Q: How does the starting design, a 73-residue minibinder, sit on its target, rat extracellular superoxide dismutase [Cu-Zn]?

Target: SVTWTMSDTGESGVDLADRLDLVEKIGDTHSKDLEIWMELGKQREADAREMHAVCRVQPSAMLPPDQPQITGLVLFRQLGPSSRLEASFNLEGFPAEQNTSNHAIHVHEFGDLSQGCESTGPHYNPLGVPHPQHPGDFGNFVVRDGRLWKHRMGLATSLAGPHSILGRAVVVHAGEDDLGKGGNQASVQNGNAGRRLACCVVGTSNSEAWESQTKERKKRRRESECKTT

Starting design: MDELFAALDKGNYDFDDDKQIVAALEMIAKNFPGSPDISLFLSMLFDSEEDAQKWAAKHGFKYEDGKLTKLPQ

Structure prediction before any mutation:
Amino acid sequence: SVTWTMSDTGESGVDLADRLDLVEKIGDTHSKDLEIWMELGKQREADAREMHAVCRVQPSAMLPPDQPQITGLVLFRQLGPSSRLEASFNLEGFPAEQNTSNHAIHVHEFGDLSQGCESTGPHYNPLGVPHPQHPGDFGNFVVRDGRLWKHRMGLATSLAGPHSILGRAVVVHAGEDDLGKGGNQASVQNGNAGRRLACCVVGTSNSEAWESQTKERKKRRRESECKTT
Amino acid sequence: MDELFAALDKGNYDFDDDKQIVAALEMIAKNFPGSPDISLFLSMLFDSEEDAQKWAAKHGFKYEDGKLTKLPQ
């Protein structure tokens, strides 16, 4: 009973069988259609070794108390080691005198907070390239009414491999990143972004914070749709 | 091969902003309408494929059979 359905070159058959077994175990009810979509997403994540990271932003210990006291979370999700990175920024405590302002956020080389944000060193530059081409040169962020909320996808920054940002620092700056166009040496080194107001060390995490923020974002989206009058 | 997500990053979209989600869907429908990564992208934003399809339809798009297209005006 030799079958011709198996091929020496067919590598996807094993992965397909695992996925089909999972679908059969979930079932065919209406609620199971939702579970199937969610479970297929989780199966892809498990196969790709999904990673999560957290950076709890705190004001620099060296910052005078009359300066902005910025706090909040920066969360990261990477579905696999070669996947692009998703990031969620949820910060508050910025000056609210202006309705909007711009602030630069970058990854710095050292997760060393022994001297507040000053000890984090220069921009993390494992590739030896000029600003704004560093892996963690996230650029400028719009702050509205003292809050910064932004959800980014497709970042080239990574939690995996030799250029991982794990253990490095995320630093929030007082000024705007000139994106290398400032015409001086500082522009191609750090974008002339100014004082380091707040920072955190990027650490590994489970998925709970990410899932909580995702649920809240989806809830806000649904509520916004319901409020059209 | 991760071309859709590279384009999303290049566009610097804010996925907390519905107008920017619409702009991203426009870019996808134009440049990557049959990408297998569309399902993954939508799962980051919506609770289910049905929710994504309803949202897309409300905003002038059709997501069906793995393809995202812009509906006529």

A: All structures and binding effects here come from a prediction model, not from laboratory measurements. Binder F5, F15, F41, M44 and L45 gather around target M153, and F15 pairs backbones with target H151. Binder D9, D16, D18 and D47 form salt bridges with target R152, R217, R221 and K218/R222, respectively. This design is our initial parent sequence.

Q: What do D37S, S39A and M44L do in the binder's third helix?

A: They are predicted to impair binding. A39 reaches target W37, while L44 keeps target M153 but loses E86. Binder D16 also loses its salt bridge. No single change can be blamed.

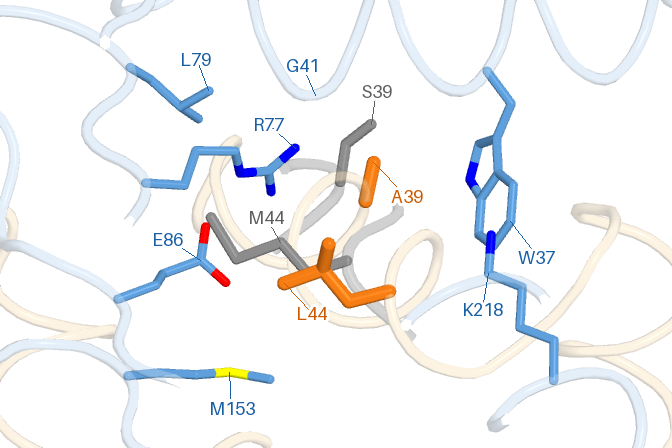
M44L and S39A near target W37, E86 and M153, with old side chains gray, new ones orange and target residues blue. Only one of the repeated predictions is pictured each time, with dashes for its possible hydrogen bonds; the text counts only contacts that most of the models share.

Q: And S39A and M44L with M1E?

A: Predicted binding is about level, so the parent sequence stays. L44 again keeps only target M153, A39 grazes target W37 and L40, and the terminal E1 finds no lasting partner.

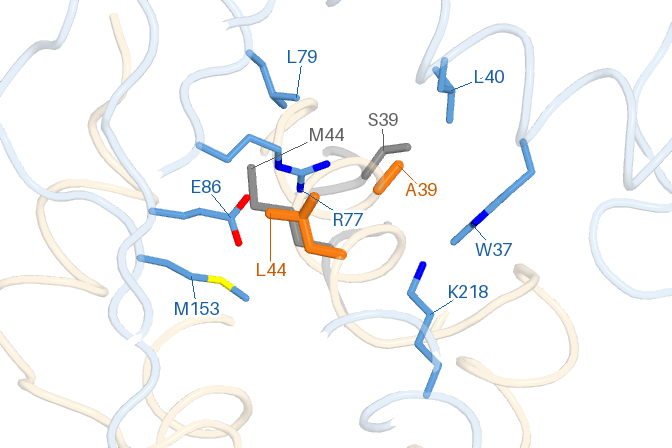
M44L and S39A beside target W37, L40 and M153.

Q: What about Y13W and H59Y?

A: A large predicted loss. In the loop, W13 turns a glancing contact into a backbone hydrogen bond with target K150, while Y59 leaves target E225. Binder D47 loses its bridge to target R222, but these small differences hardly explain the size.

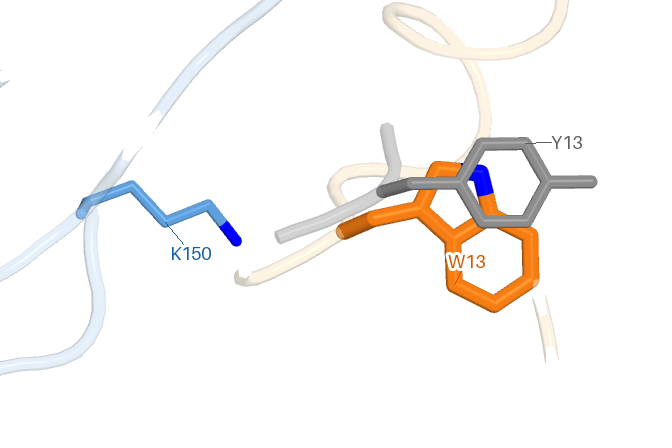
Y13W next to target K150.

Q: How do S39L and L45E fare?

A: They are predicted to impair binding severely, leaving no reliable placement. Binder L45 normally rests on target M153, so a charge there may be costly to bury.

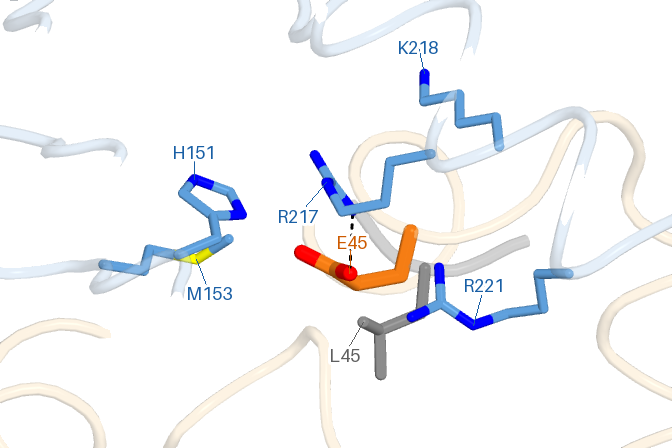
L45E with target M153, R217 and R221.

Q: Suppose the variant has S39G, L40D, F46Q and A52M?

A: The predicted loss is large. D40 puts a carboxylate against hydrophobic target L79, and Q46 gives up the ring that lies against target R221. Glycine may also loosen the third helix.

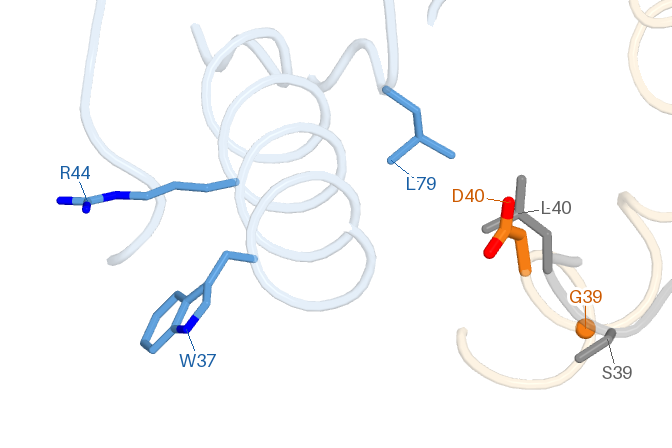
L40D and S39G near target W37, R44 and L79.

Q: What follows from F5A, Y13E, L45E and S48L?

A: Another large predicted loss, with the binder's position uncertain. F5 and L45 both cover target M153 in the parent sequence, so losing their hydrophobic bulk is a plausible cause.

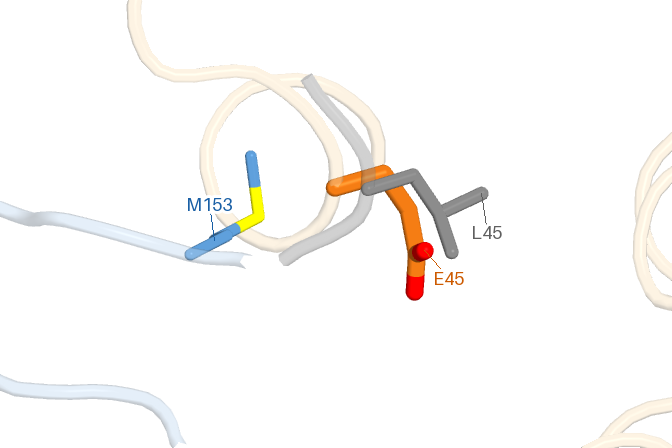
L45E near target M153, with the old binder overlaid on the new pose.

Q: And the larger side chains of F15W, M44Y and A52L?

A: They are predicted to impair binding greatly. Y44 adds hydrogen bonds to target R77 and E86, but the binder shifts, and W15 lacks the backbone bond to target R221. Extra bulk may displace a well-seated loop.

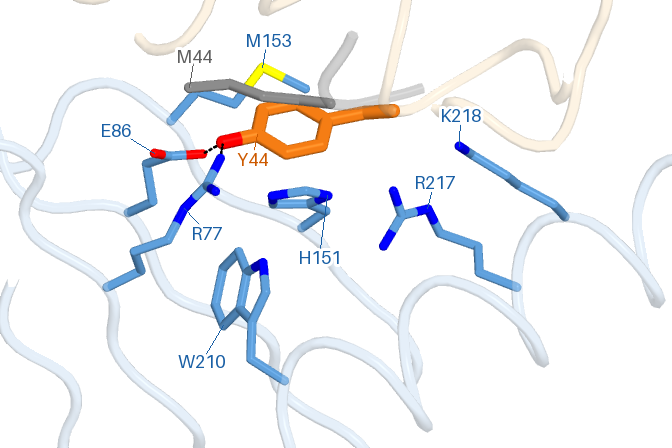
M44Y among target R77, E86, M153 and W210.

Q: What if F15W comes with D18E, I21W and S48W?

A: That gives a large predicted loss and no dependable pose. Binder F15, D18 and I21 all meet target R221 in the parent sequence, so enlarging them may crowd that arginine.

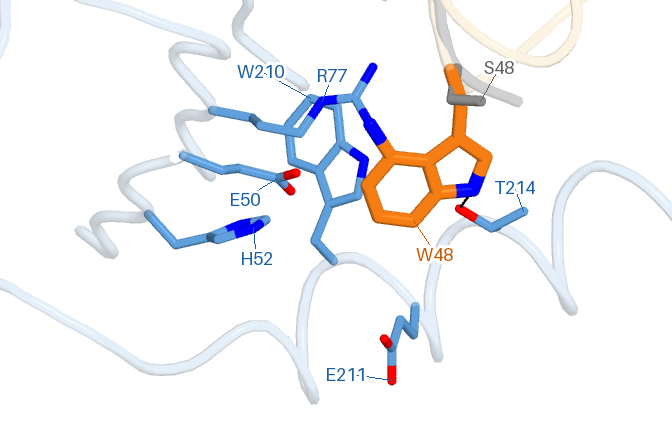
S48W near target H52, W210 and E211, with the old binder overlaid on the new pose.

Q: How about M44Q and Q53D?

A: Predicted binding is essentially unchanged, and neither is kept. Glutamine, close to methionine in size, still lies against target E86 and M153, suggesting that this position tolerates polarity. Binder position 53 stays off the interface.

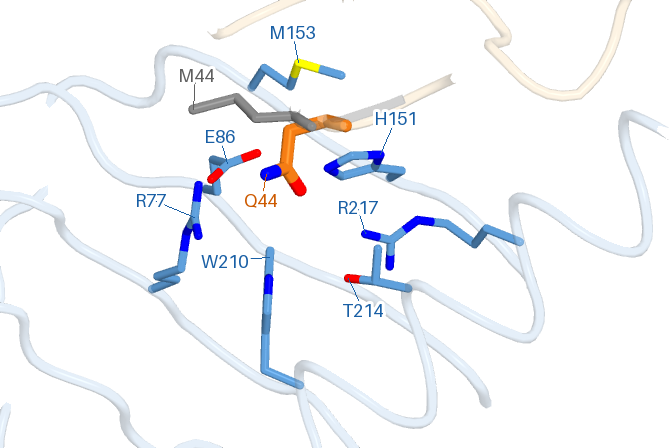
M44Q beside target E86 and M153.

Q: And M44E with E49K?

A: A clear predicted gain, and both enter the parent sequence. The binder shifts, and E44 keeps target M153 while bridging to R77 and R217, perhaps offsetting the like charge of nearby target E86. In the fourth helix, previously idle position 49 now pairs with target D33 and leans on W37. Either change could be responsible.

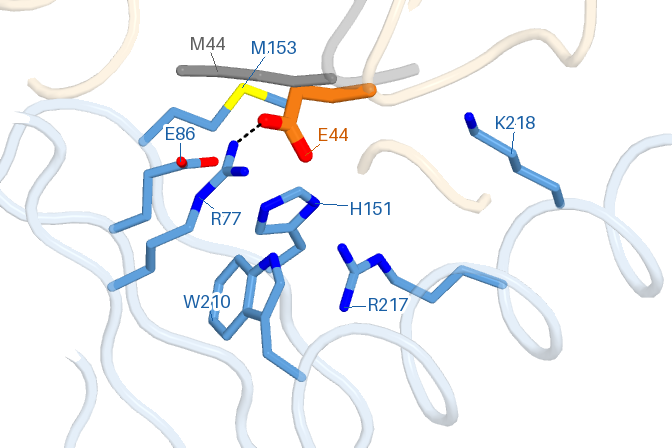
M44E among target R77, E86, M153 and R217.

Q: From there, what do D9L and F46T do?

A: They are predicted to impair binding sharply, and the pose becomes uncertain. Leucine cannot replace the first helix's salt bridge to target R152, and threonine probably offers target R221 less surface than phenylalanine.

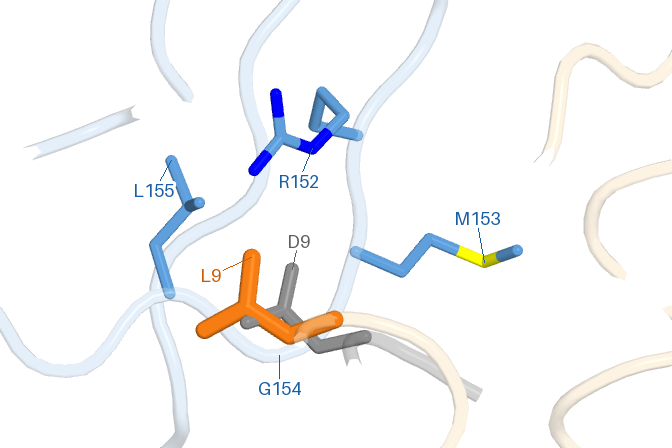
D9L near target R152, G154 and L155.

Q: What about D9V, L45W and D65L?

A: The variant shows a large predicted loss. V9 still touches target G154 and L155 but forfeits the R152 bridge. W45 reaches target H151 and R217, and L65 adds target T29, apparently without compensating.

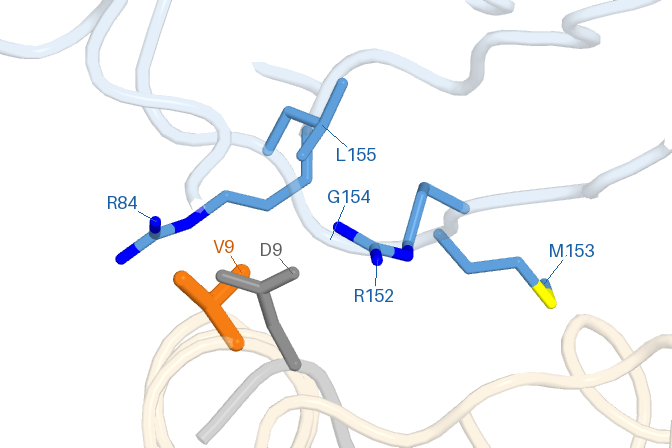
D9V beside target R152, G154 and L155.

Q: How do N12W, Y13D and K49M compare?

A: They bring a predicted loss. The binder shifts and D13 bridges to target K150, but W12 trades hydrogen bonds with that lysine for packing. M49 loses target D33 and W37, consistent with a useful role for binder K49.

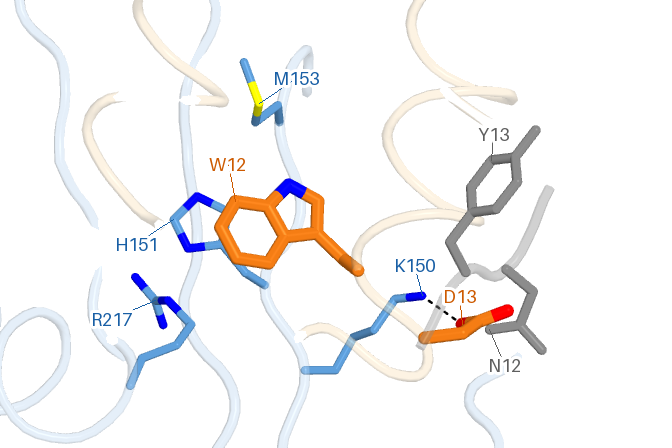
N12W and Y13D near target K150, H151 and R217, with the old binder overlaid on the new pose.

Q: And S39A with K54S?

A: Predicted binding holds steady, so the parent sequence stands. A39 exchanges a hydrogen bond to target D33 for contact with W37, perhaps an even trade. Binder position 54 has no lasting contact either way.

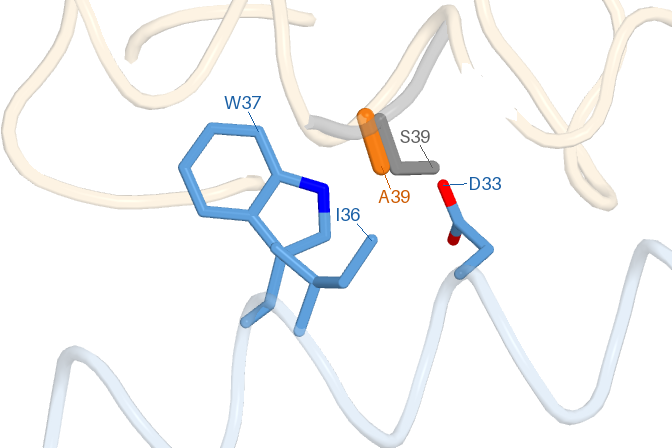
S39A against target D33, I36 and W37.

Q: What comes of D9M, D47E, S48Y and K49W?

A: A large predicted loss, with no trustworthy placement from which to read new contacts. In the parent sequence, binder D9 pairs with target R152 and binder K49 with target D33. Neither methionine nor tryptophan carries a charge, so the variant probably loses anchors in two separate parts of the interface.

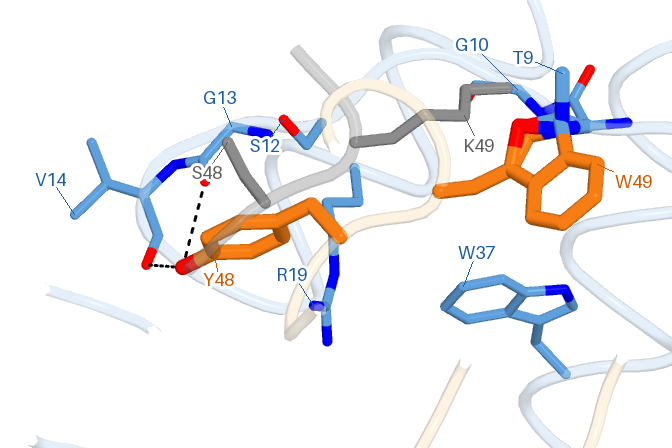
K49W and S48Y near target V14, R19 and W37.

Q: What if S39A accompanies M1E, D14N and W55F?

A: Together they are predicted to improve binding slightly, and all four carry forward. Where D14 only brushes the target, N14 hydrogen-bonds to the backbone of target W149 and H151, plausibly because an amide can donate as well as accept. A39 adds target W37, F55 moves from target E225 to R221, and E1 stays free. The credit cannot be divided.

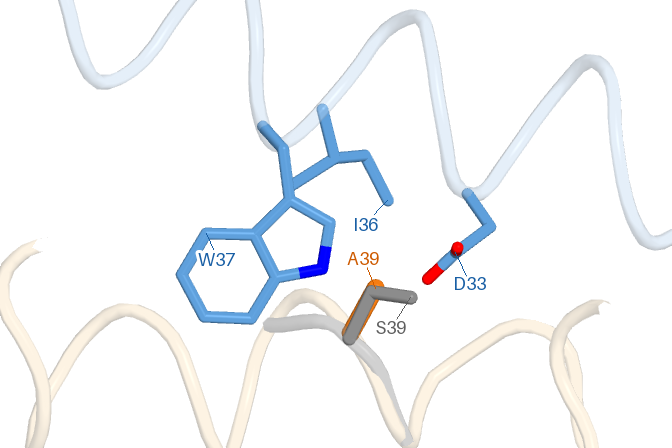
S39A beside target D33, I36 and W37.

Q: How does a variant with F5T, N12E, F15T and K67S fare?

A: It is predicted to impair binding greatly. T5 keeps only target M153, and T15 leaves target H151, R152 and M153 for R217. E12 finds a salt bridge with target R144, but the binder shifts and its D9 loses target R152. The small threonines probably cannot hold the binder against this target strand as the two aromatic rings do.

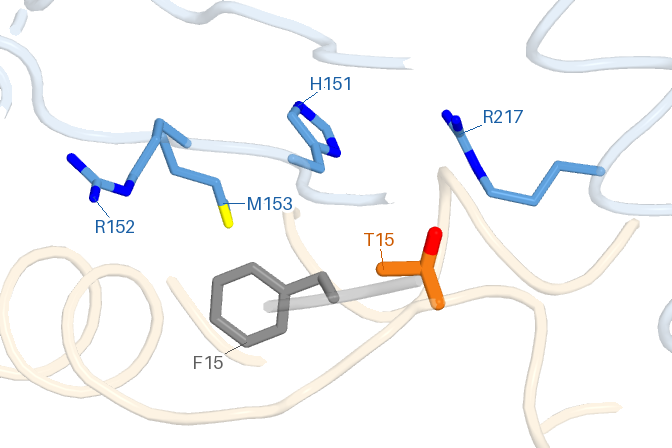
F15T near target H151, R152, M153 and R217.

Q: And D16W, I21Q, A39F and L45D?

A: The predicted loss is large, despite several new contacts. The binder moves, W16 spreads over target W149, H151 and their neighbors, and Q21 hydrogen-bonds to target R221. D45 bridges to target R217 and R221 but leaves M153, while F39 loses the target helix bearing D33, I36 and W37. The added charge pairs seem a poor substitute for that packing.

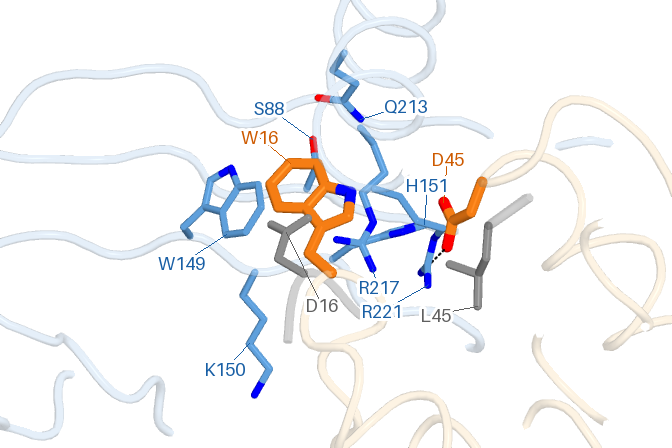
D16W and L45D among target W149, H151, R217 and R221.

Q: What do D37S, E44L and D47E do?

A: They give a slight predicted gain, and all three join the parent sequence. L44 keeps target M153 and gives up the bridge to target R77, but it also removes a negative charge beside target E86, which may help. E47 retains the bridge to target R222 while losing those to R44 and K218, and S37 has no lasting partner. The contacts do not fully explain the result. Since S37, A39 and L44 together bring a predicted loss in the starting design, their effect appears to depend on the rest of the sequence.

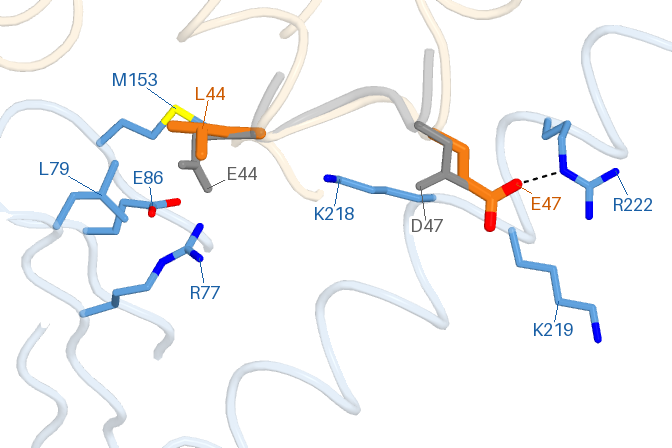
E44L and D47E near target R77, E86, M153, K218 and R222.

Q: Which design comes out best overall?

A: That last variant, which shows a large predicted gain over the start and a confidently modelled interface. It differs from the starting design by M1E, D14N, D37S, S39A, M44L, D47E, E49K and W55F.

Final design: EDELFAALDKGNYNFDDDKQIVAALEMIAKNFPGSPSIALFLSLLFESKEDAQKFAAKHGFKYEDGKLTKLPQ

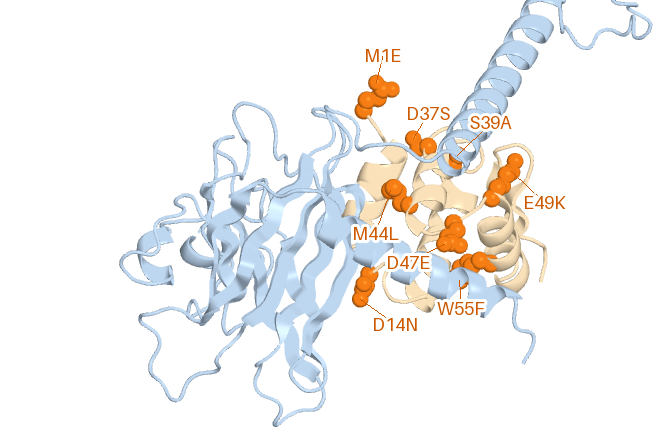
The whole final complex, with the target pale blue, the binder pale orange and the side chains that differ from the start as orange spheres.

Q: So what does this target want from a binder?

A: The predictions favor a hydrophobic cluster around target M153 and G154, made of phenylalanines at binder positions 5, 15 and 41 and leucine at 45. Position 44 is more permissive, accepting methionine, glutamine, glutamate or leucine depending on context. Along target W149 to R152, they favor small hydrogen-bonding side chains, such as binder N12 and N14.

Around that core, they favor acids at binder positions 9, 16, 18 and 47, facing target R152, R217, R221 and R222, with binder F46 lying against R221. The target helix carrying D33 and W37 suits a lysine at binder position 49 and a small residue, alanine or serine, at 39.

They disfavor acids at binder positions 40 and 45, a hydrophobic replacement for D9, smaller residues at 5 and 46, and either tryptophan or threonine at 15. These changes all come in combinations, so each preference is an inference, but new contacts repeatedly fail to yield a predicted gain when the core or its surrounding salt bridges are disturbed.